A nanobody against the helical surface of MazG

A single tryptophan sits in the site we are looking at, on a helical surface that it shares with methionines, branched hydrophobic residues and several glutamates. Our target is the NTP pyrophosphohydrolase MazG putative catalytic core domain-containing protein from Bifidobacterium, and our binder is a nanobody. All structures and binding effects here are computed predictions, and none has been measured.

Here is the target sequence: MNKDKRHAVWRESIEKYGKTMQSIVCMEECSELIQAVSKRLRGKPDATDNLAEEMADVTICLYLLKEMYGITDAQLEEWIERKTARQSKRMQADDPFPKKEDK

And here is the starting nanobody: QVQLVESGGGMVQPGGSLRLSCAASGFTFSDASMSWVRRAPGKGPEWVSSILVRIRLILYADSVKGRFTISRDNAKNTLYLQMNSLKPEDTALYYCAKIRHLSEGEPKDWGQGTQVTVSS

Numbering runs sequentially along each chain, without an antibody scheme. Each mutant is made from, and compared with, the best design so far, which we call the working design.

We begin in CDR2 with L57I, at a leucine that only grazes the target's M27. Predicted affinity is essentially unchanged, and we keep the leucine. Isoleucine makes the same glancing contact, so the branching of this side chain probably matters little.

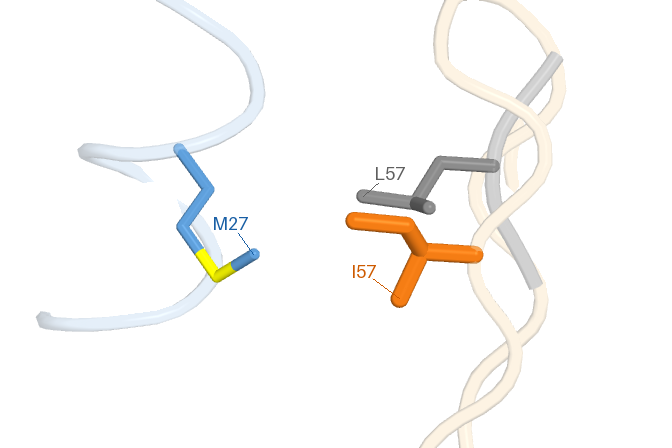
L57I is shown with the old side chain in gray, the new one in orange and the target's M27 in blue. These views use one predicted model apiece and draw its polar contacts as dashes; the text counts only contacts that most of the models share.

In CDR1, S33D replaces a serine that hydrogen-bonds to the target's E28. The mutant ranks about the same, and serine stays. Aspartate lies against E28, bringing like charges together, while contacts elsewhere are both gained and lost. That rearrangement may offset any repulsion.

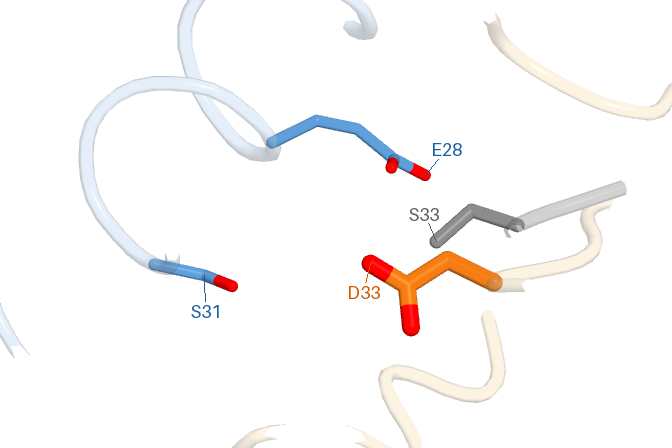
S33D is shown with target residues E28 and S31.

S33A takes away the hydroxyl of that same serine, the partner of target E28. Again predicted affinity holds level, and the working design stands. Alanine rests on E28, and the binder's R54 picks up a salt bridge to that glutamate, perhaps making up for the missing hydrogen bond.

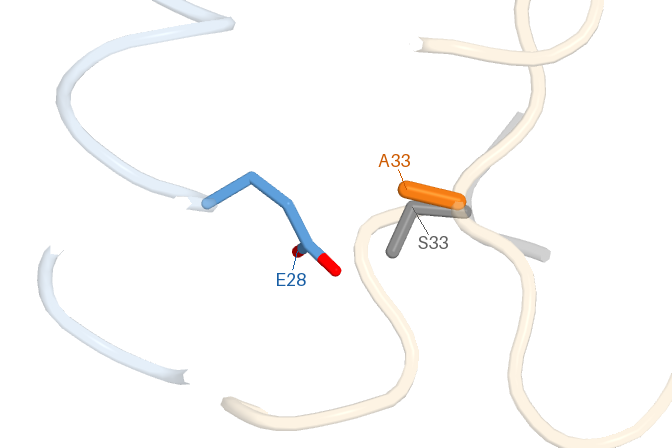
S33A is shown beside the target's E28.

Now consider L52E, in CDR2, where the leucine lies against the target's M27. This mutation is predicted to weaken binding, and we leave it behind. The mutant cannot be placed reliably on the target, so we have no new contacts to read. A carboxylate is plausibly a poor neighbor for a methionine, especially with target E28 next door.

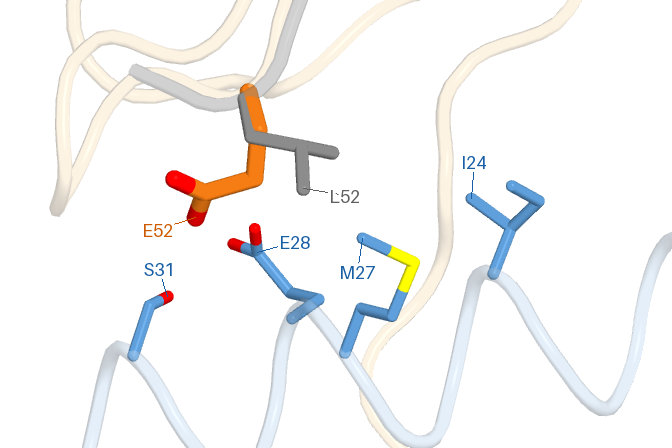
L52E is laid onto the earlier design's pose, with target residues I24, M27, E28 and S31.

L52F exchanges the same leucine, on target M27, for an aromatic residue. Predicted affinity rises sharply, and this becomes the working design. The ring reaches both M27 and E28. In the binder's framework, P45 now engages target T20, including a backbone hydrogen bond, and W47 trades T20 for M27, while CDR2's L59 lets go of M27. A broader nonpolar face probably covers this helix better and helps seat the framework.

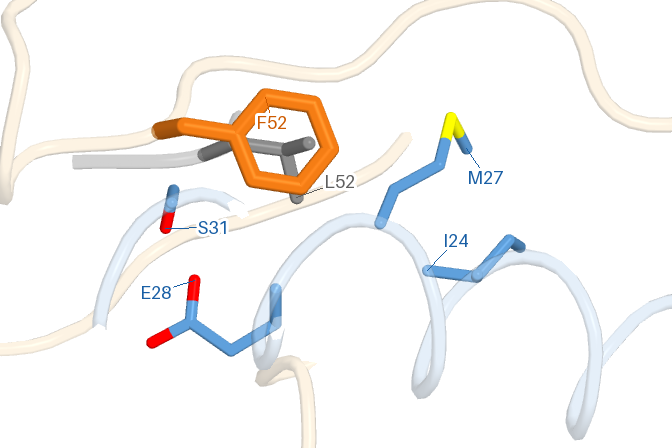
L52F is shown among target residues I24, M27, E28 and S31.

S35N alters a CDR1 serine that just brushes the target's I24. The mutant ranks worse and is set aside. Asparagine only skims target M21 and I24, while the binder loses P45's packing on T20, W47's on M27 and R54's backbone hydrogen bond to Q35. The larger side chain may disturb the fit while offering little in return.

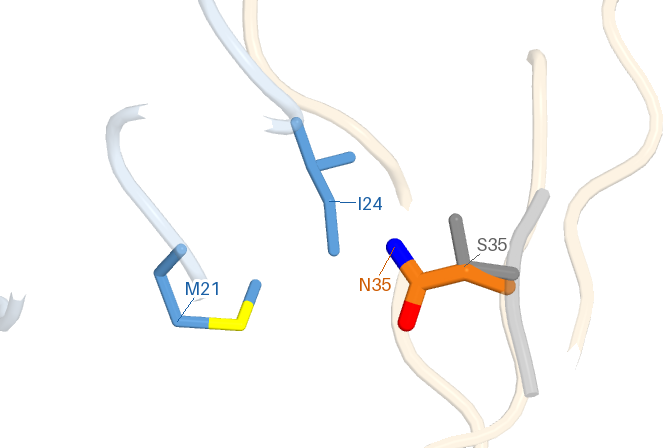
S35N is shown with the target's M21 and I24.

With S33W we return to the serine bonded to target E28. The modelled interface deteriorates, so serine remains. Tryptophan spreads over target I24, M27, E28 and S31, but the nanobody shifts, gaining contacts at S31 and Q35 while its framework loses those to T20 and M27. The ring seems to fit only by displacing the binder, so touching more of the target need not help.

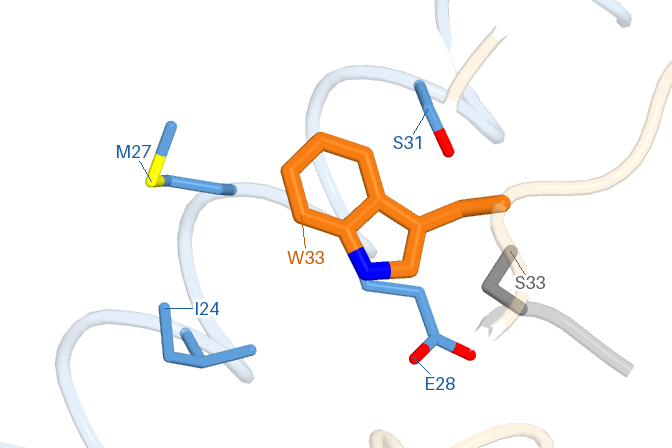
S33W is shown against target residues I24, M27, E28 and S31.

Turning to CDR3, L102A shortens a leucine that touches the target's tryptophan, W10, along with V25, E29, D57, I60 and C61. Predicted affinity falls, and we retain the leucine. Alanine preserves this position's backbone hydrogen bond to E29 but none of the packing, presumably leaving a hollow between the helices unfilled.

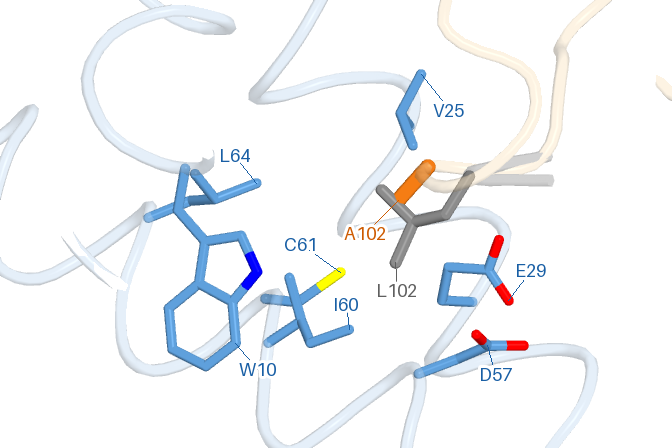
L102A is shown with target residues W10, V25, E29, D57, I60, C61 and L64.

Further along the loop, E106P replaces a glutamate that forms a salt bridge with target K16 and leans on Y17. The mutation is predicted to strengthen binding, and we carry it forward. Proline gives up the salt bridge and hardly reaches Y17, so the contacts do not explain the gain. One possibility is that its restricted backbone holds CDR3 in a suitable shape.

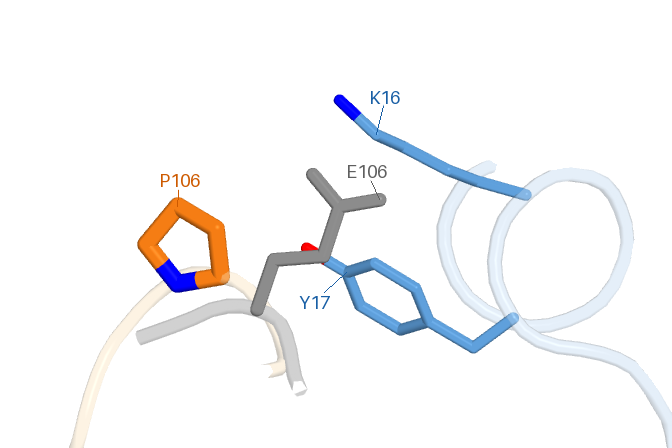
E106P is shown near the target's K16 and Y17.

K108L changes a CDR3 lysine that has no stable contact with the target. The modelled interface improves, and the leucine joins the working design. It settles onto target M21 and I24. The binder's P45 also reaches M21, and its P107 takes over from L102 on target V25. The likely reason is that an uncharged, nonpolar side chain suits this hydrophobic patch.

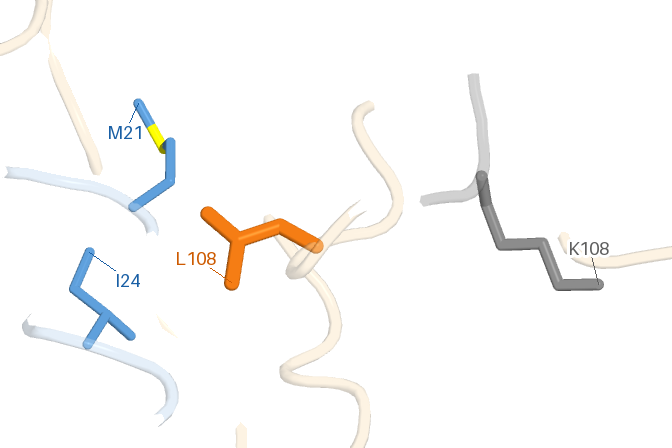
K108L is shown with target M21 and I24, the old binder laid onto the new pose.

Back in CDR2, R54E reverses the charge of an arginine that lies along target S31 and Q35, with a backbone hydrogen bond to Q35. Predicted affinity scarcely moves, so arginine stays. Glutamate touches target E32 instead and keeps the backbone bond, which suggests that charge matters little here, despite the acidic surroundings.

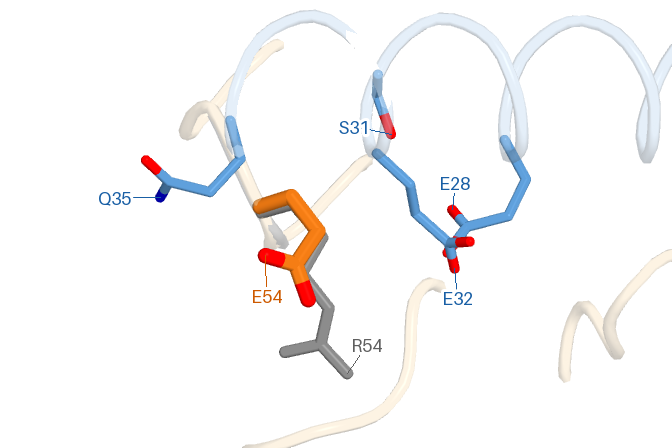
R54E is shown with target residues E28, S31, E32 and Q35.

R54S puts a small polar residue where that arginine meets target S31 and Q35. This mutant also ranks about the same and is not adopted. Serine hydrogen-bonds to both the side chain and backbone of S31 and still touches Q35. The backbone bond to Q35 survives in every version of this position, which may explain its tolerance.

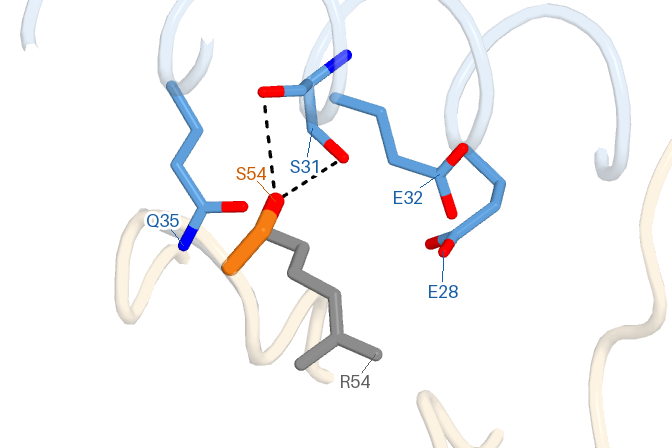
R54S is shown beside the target's E28, S31, E32 and Q35.

S33L swaps the serine that bonds to target E28 for a branched hydrophobic residue. Predicted affinity decreases steeply, and the mutation is dropped. Leucine presses on E28 without a hydrogen bond, and the binder's F52 gains a contact with target S31. Alanine lacked that bond too and was tolerated, albeit in the starting design, so added bulk is the likelier problem.

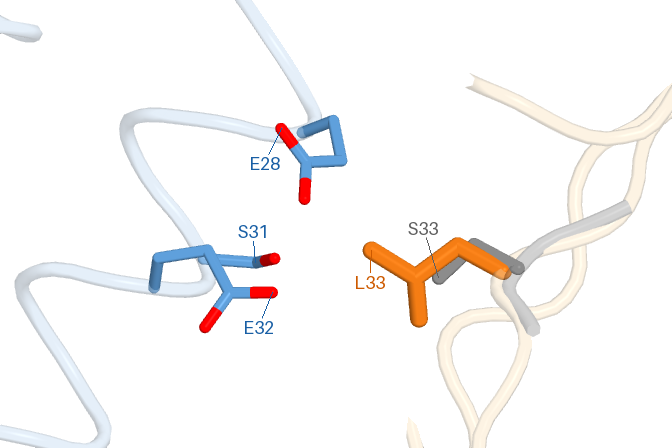
S33L is shown with target residues E28, S31 and E32.

In CDR3, S103G removes a side chain that makes only faint contact with target W10. The modelled interface is neither better nor worse, and we keep serine. Glycine is just as marginal to W10, so this side chain apparently contributes little.

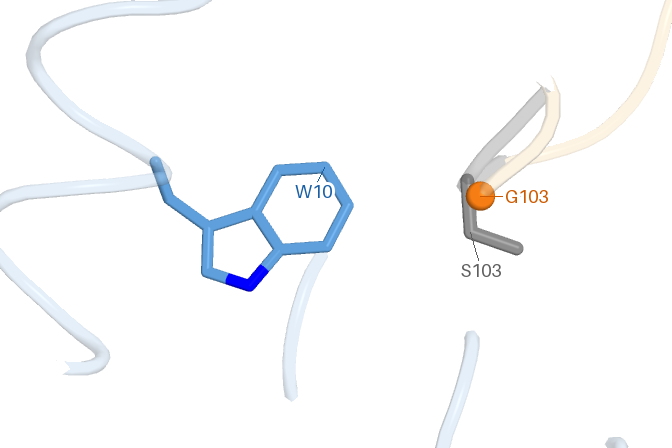
S103G is shown next to the target's W10.

S33R places a positive charge where serine hydrogen-bonds to target E28. The mutant ranks far worse, leaving the working design as it is. Arginine does form salt bridges with target E28 and E32, yet the binder's F52 again meets S31, as it does with tryptophan or leucine here. Crowding probably outweighs the charge pairing, although size alone does not explain why tryptophan, in an earlier working design, costs less.

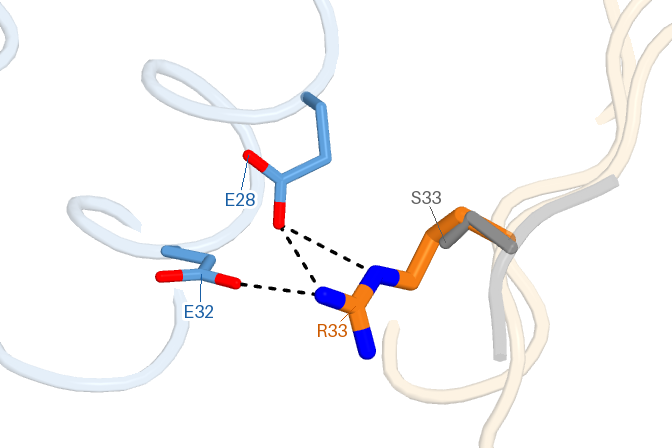
S33R is shown with the target's E28 and E32.

L108W enlarges the CDR3 leucine that rests on target M21 and I24. It is predicted to weaken binding, so leucine remains. Tryptophan keeps M21 but loses I24, while the binder's L102 regains target V25. Taken with the lysine, this suggests that the patch needs a matching shape as well as nonpolar character.

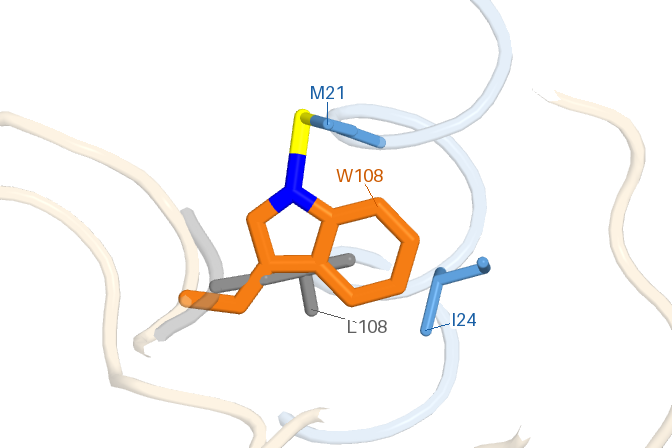
L108W is shown against target residues M21 and I24.

I55H changes a CDR2 isoleucine that sits against target S31 and I34. The modelled interface deteriorates badly, and isoleucine stays. Histidine touches the same residues, so the contacts alone offer no explanation. Its flat, polar ring may be costly to bury against I34.

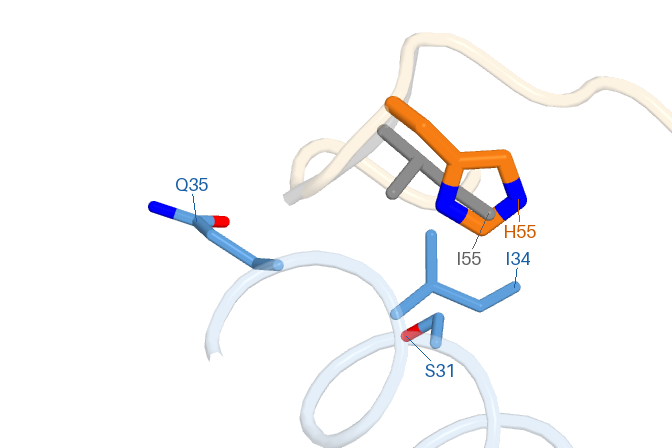
I55H is shown with target residues S31, I34 and Q35.

P107A replaces a CDR3 proline nestled against target Y17, M21 and V25. Predicted affinity decreases, and we keep the proline. Alanine holds on to Y17 alone. Although the binder's P106 gains target Q22, its P45 loses M21 and its L102 loses W10. The proline ring probably both covers the hydrophobic surface and positions the loop.

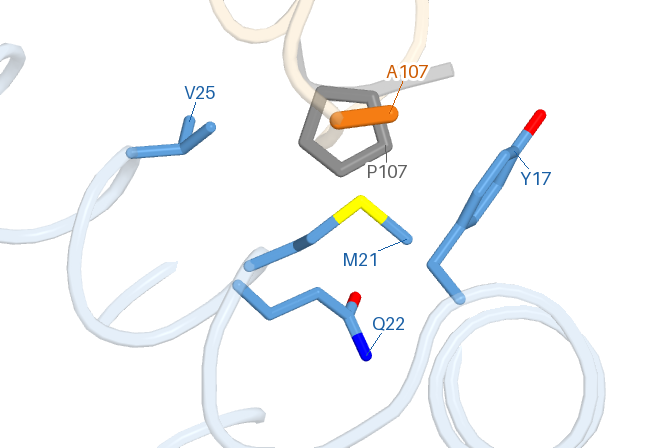
P107A is shown among target residues Y17, M21, Q22 and V25.

The best design overall is therefore L52F/E106P/K108L. It ranks far better than the start, and its interface is predicted with confidence.

Here is its sequence: QVQLVESGGGMVQPGGSLRLSCAASGFTFSDASMSWVRRAPGKGPEWVSSIFVRIRLILYADSVKGRFTISRDNAKNTLYLQMNSLKPEDTALYYCAKIRHLSEGPPLDWGQGTQVTVSS

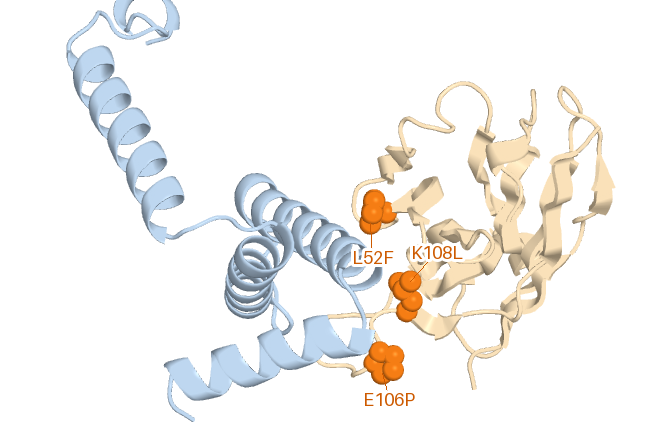
The whole final complex is shown with the target in pale blue, the binder in pale orange and the side chains that differ from the start as orange spheres.

So what does this target want from a binder? Despite its many glutamates, the predictions favor well-fitted nonpolar side chains. In CDR2, that means phenylalanine at 52 over target M27 and E28, and isoleucine at 55 against S31 and I34. In CDR3, it means leucine at 102 reaching target W10, E29, D57 and I60, prolines at 106 and 107 beside Y17, and leucine at 108 on M21 and I24. The binder's P45, W47, I99 and W110 extend the modelled packing, and its H101 hydrogen-bonds to target E32, though none of these is varied here.

The predictions also favor small residues at binder positions 33 and 35, while leaving some freedom at 54, 57 and 103. They argue against bulk at 33 even when it brings salt bridges, a negative charge at 52, histidine at 55, trimming 102 or 107 to alanine, and lysine or tryptophan at 108.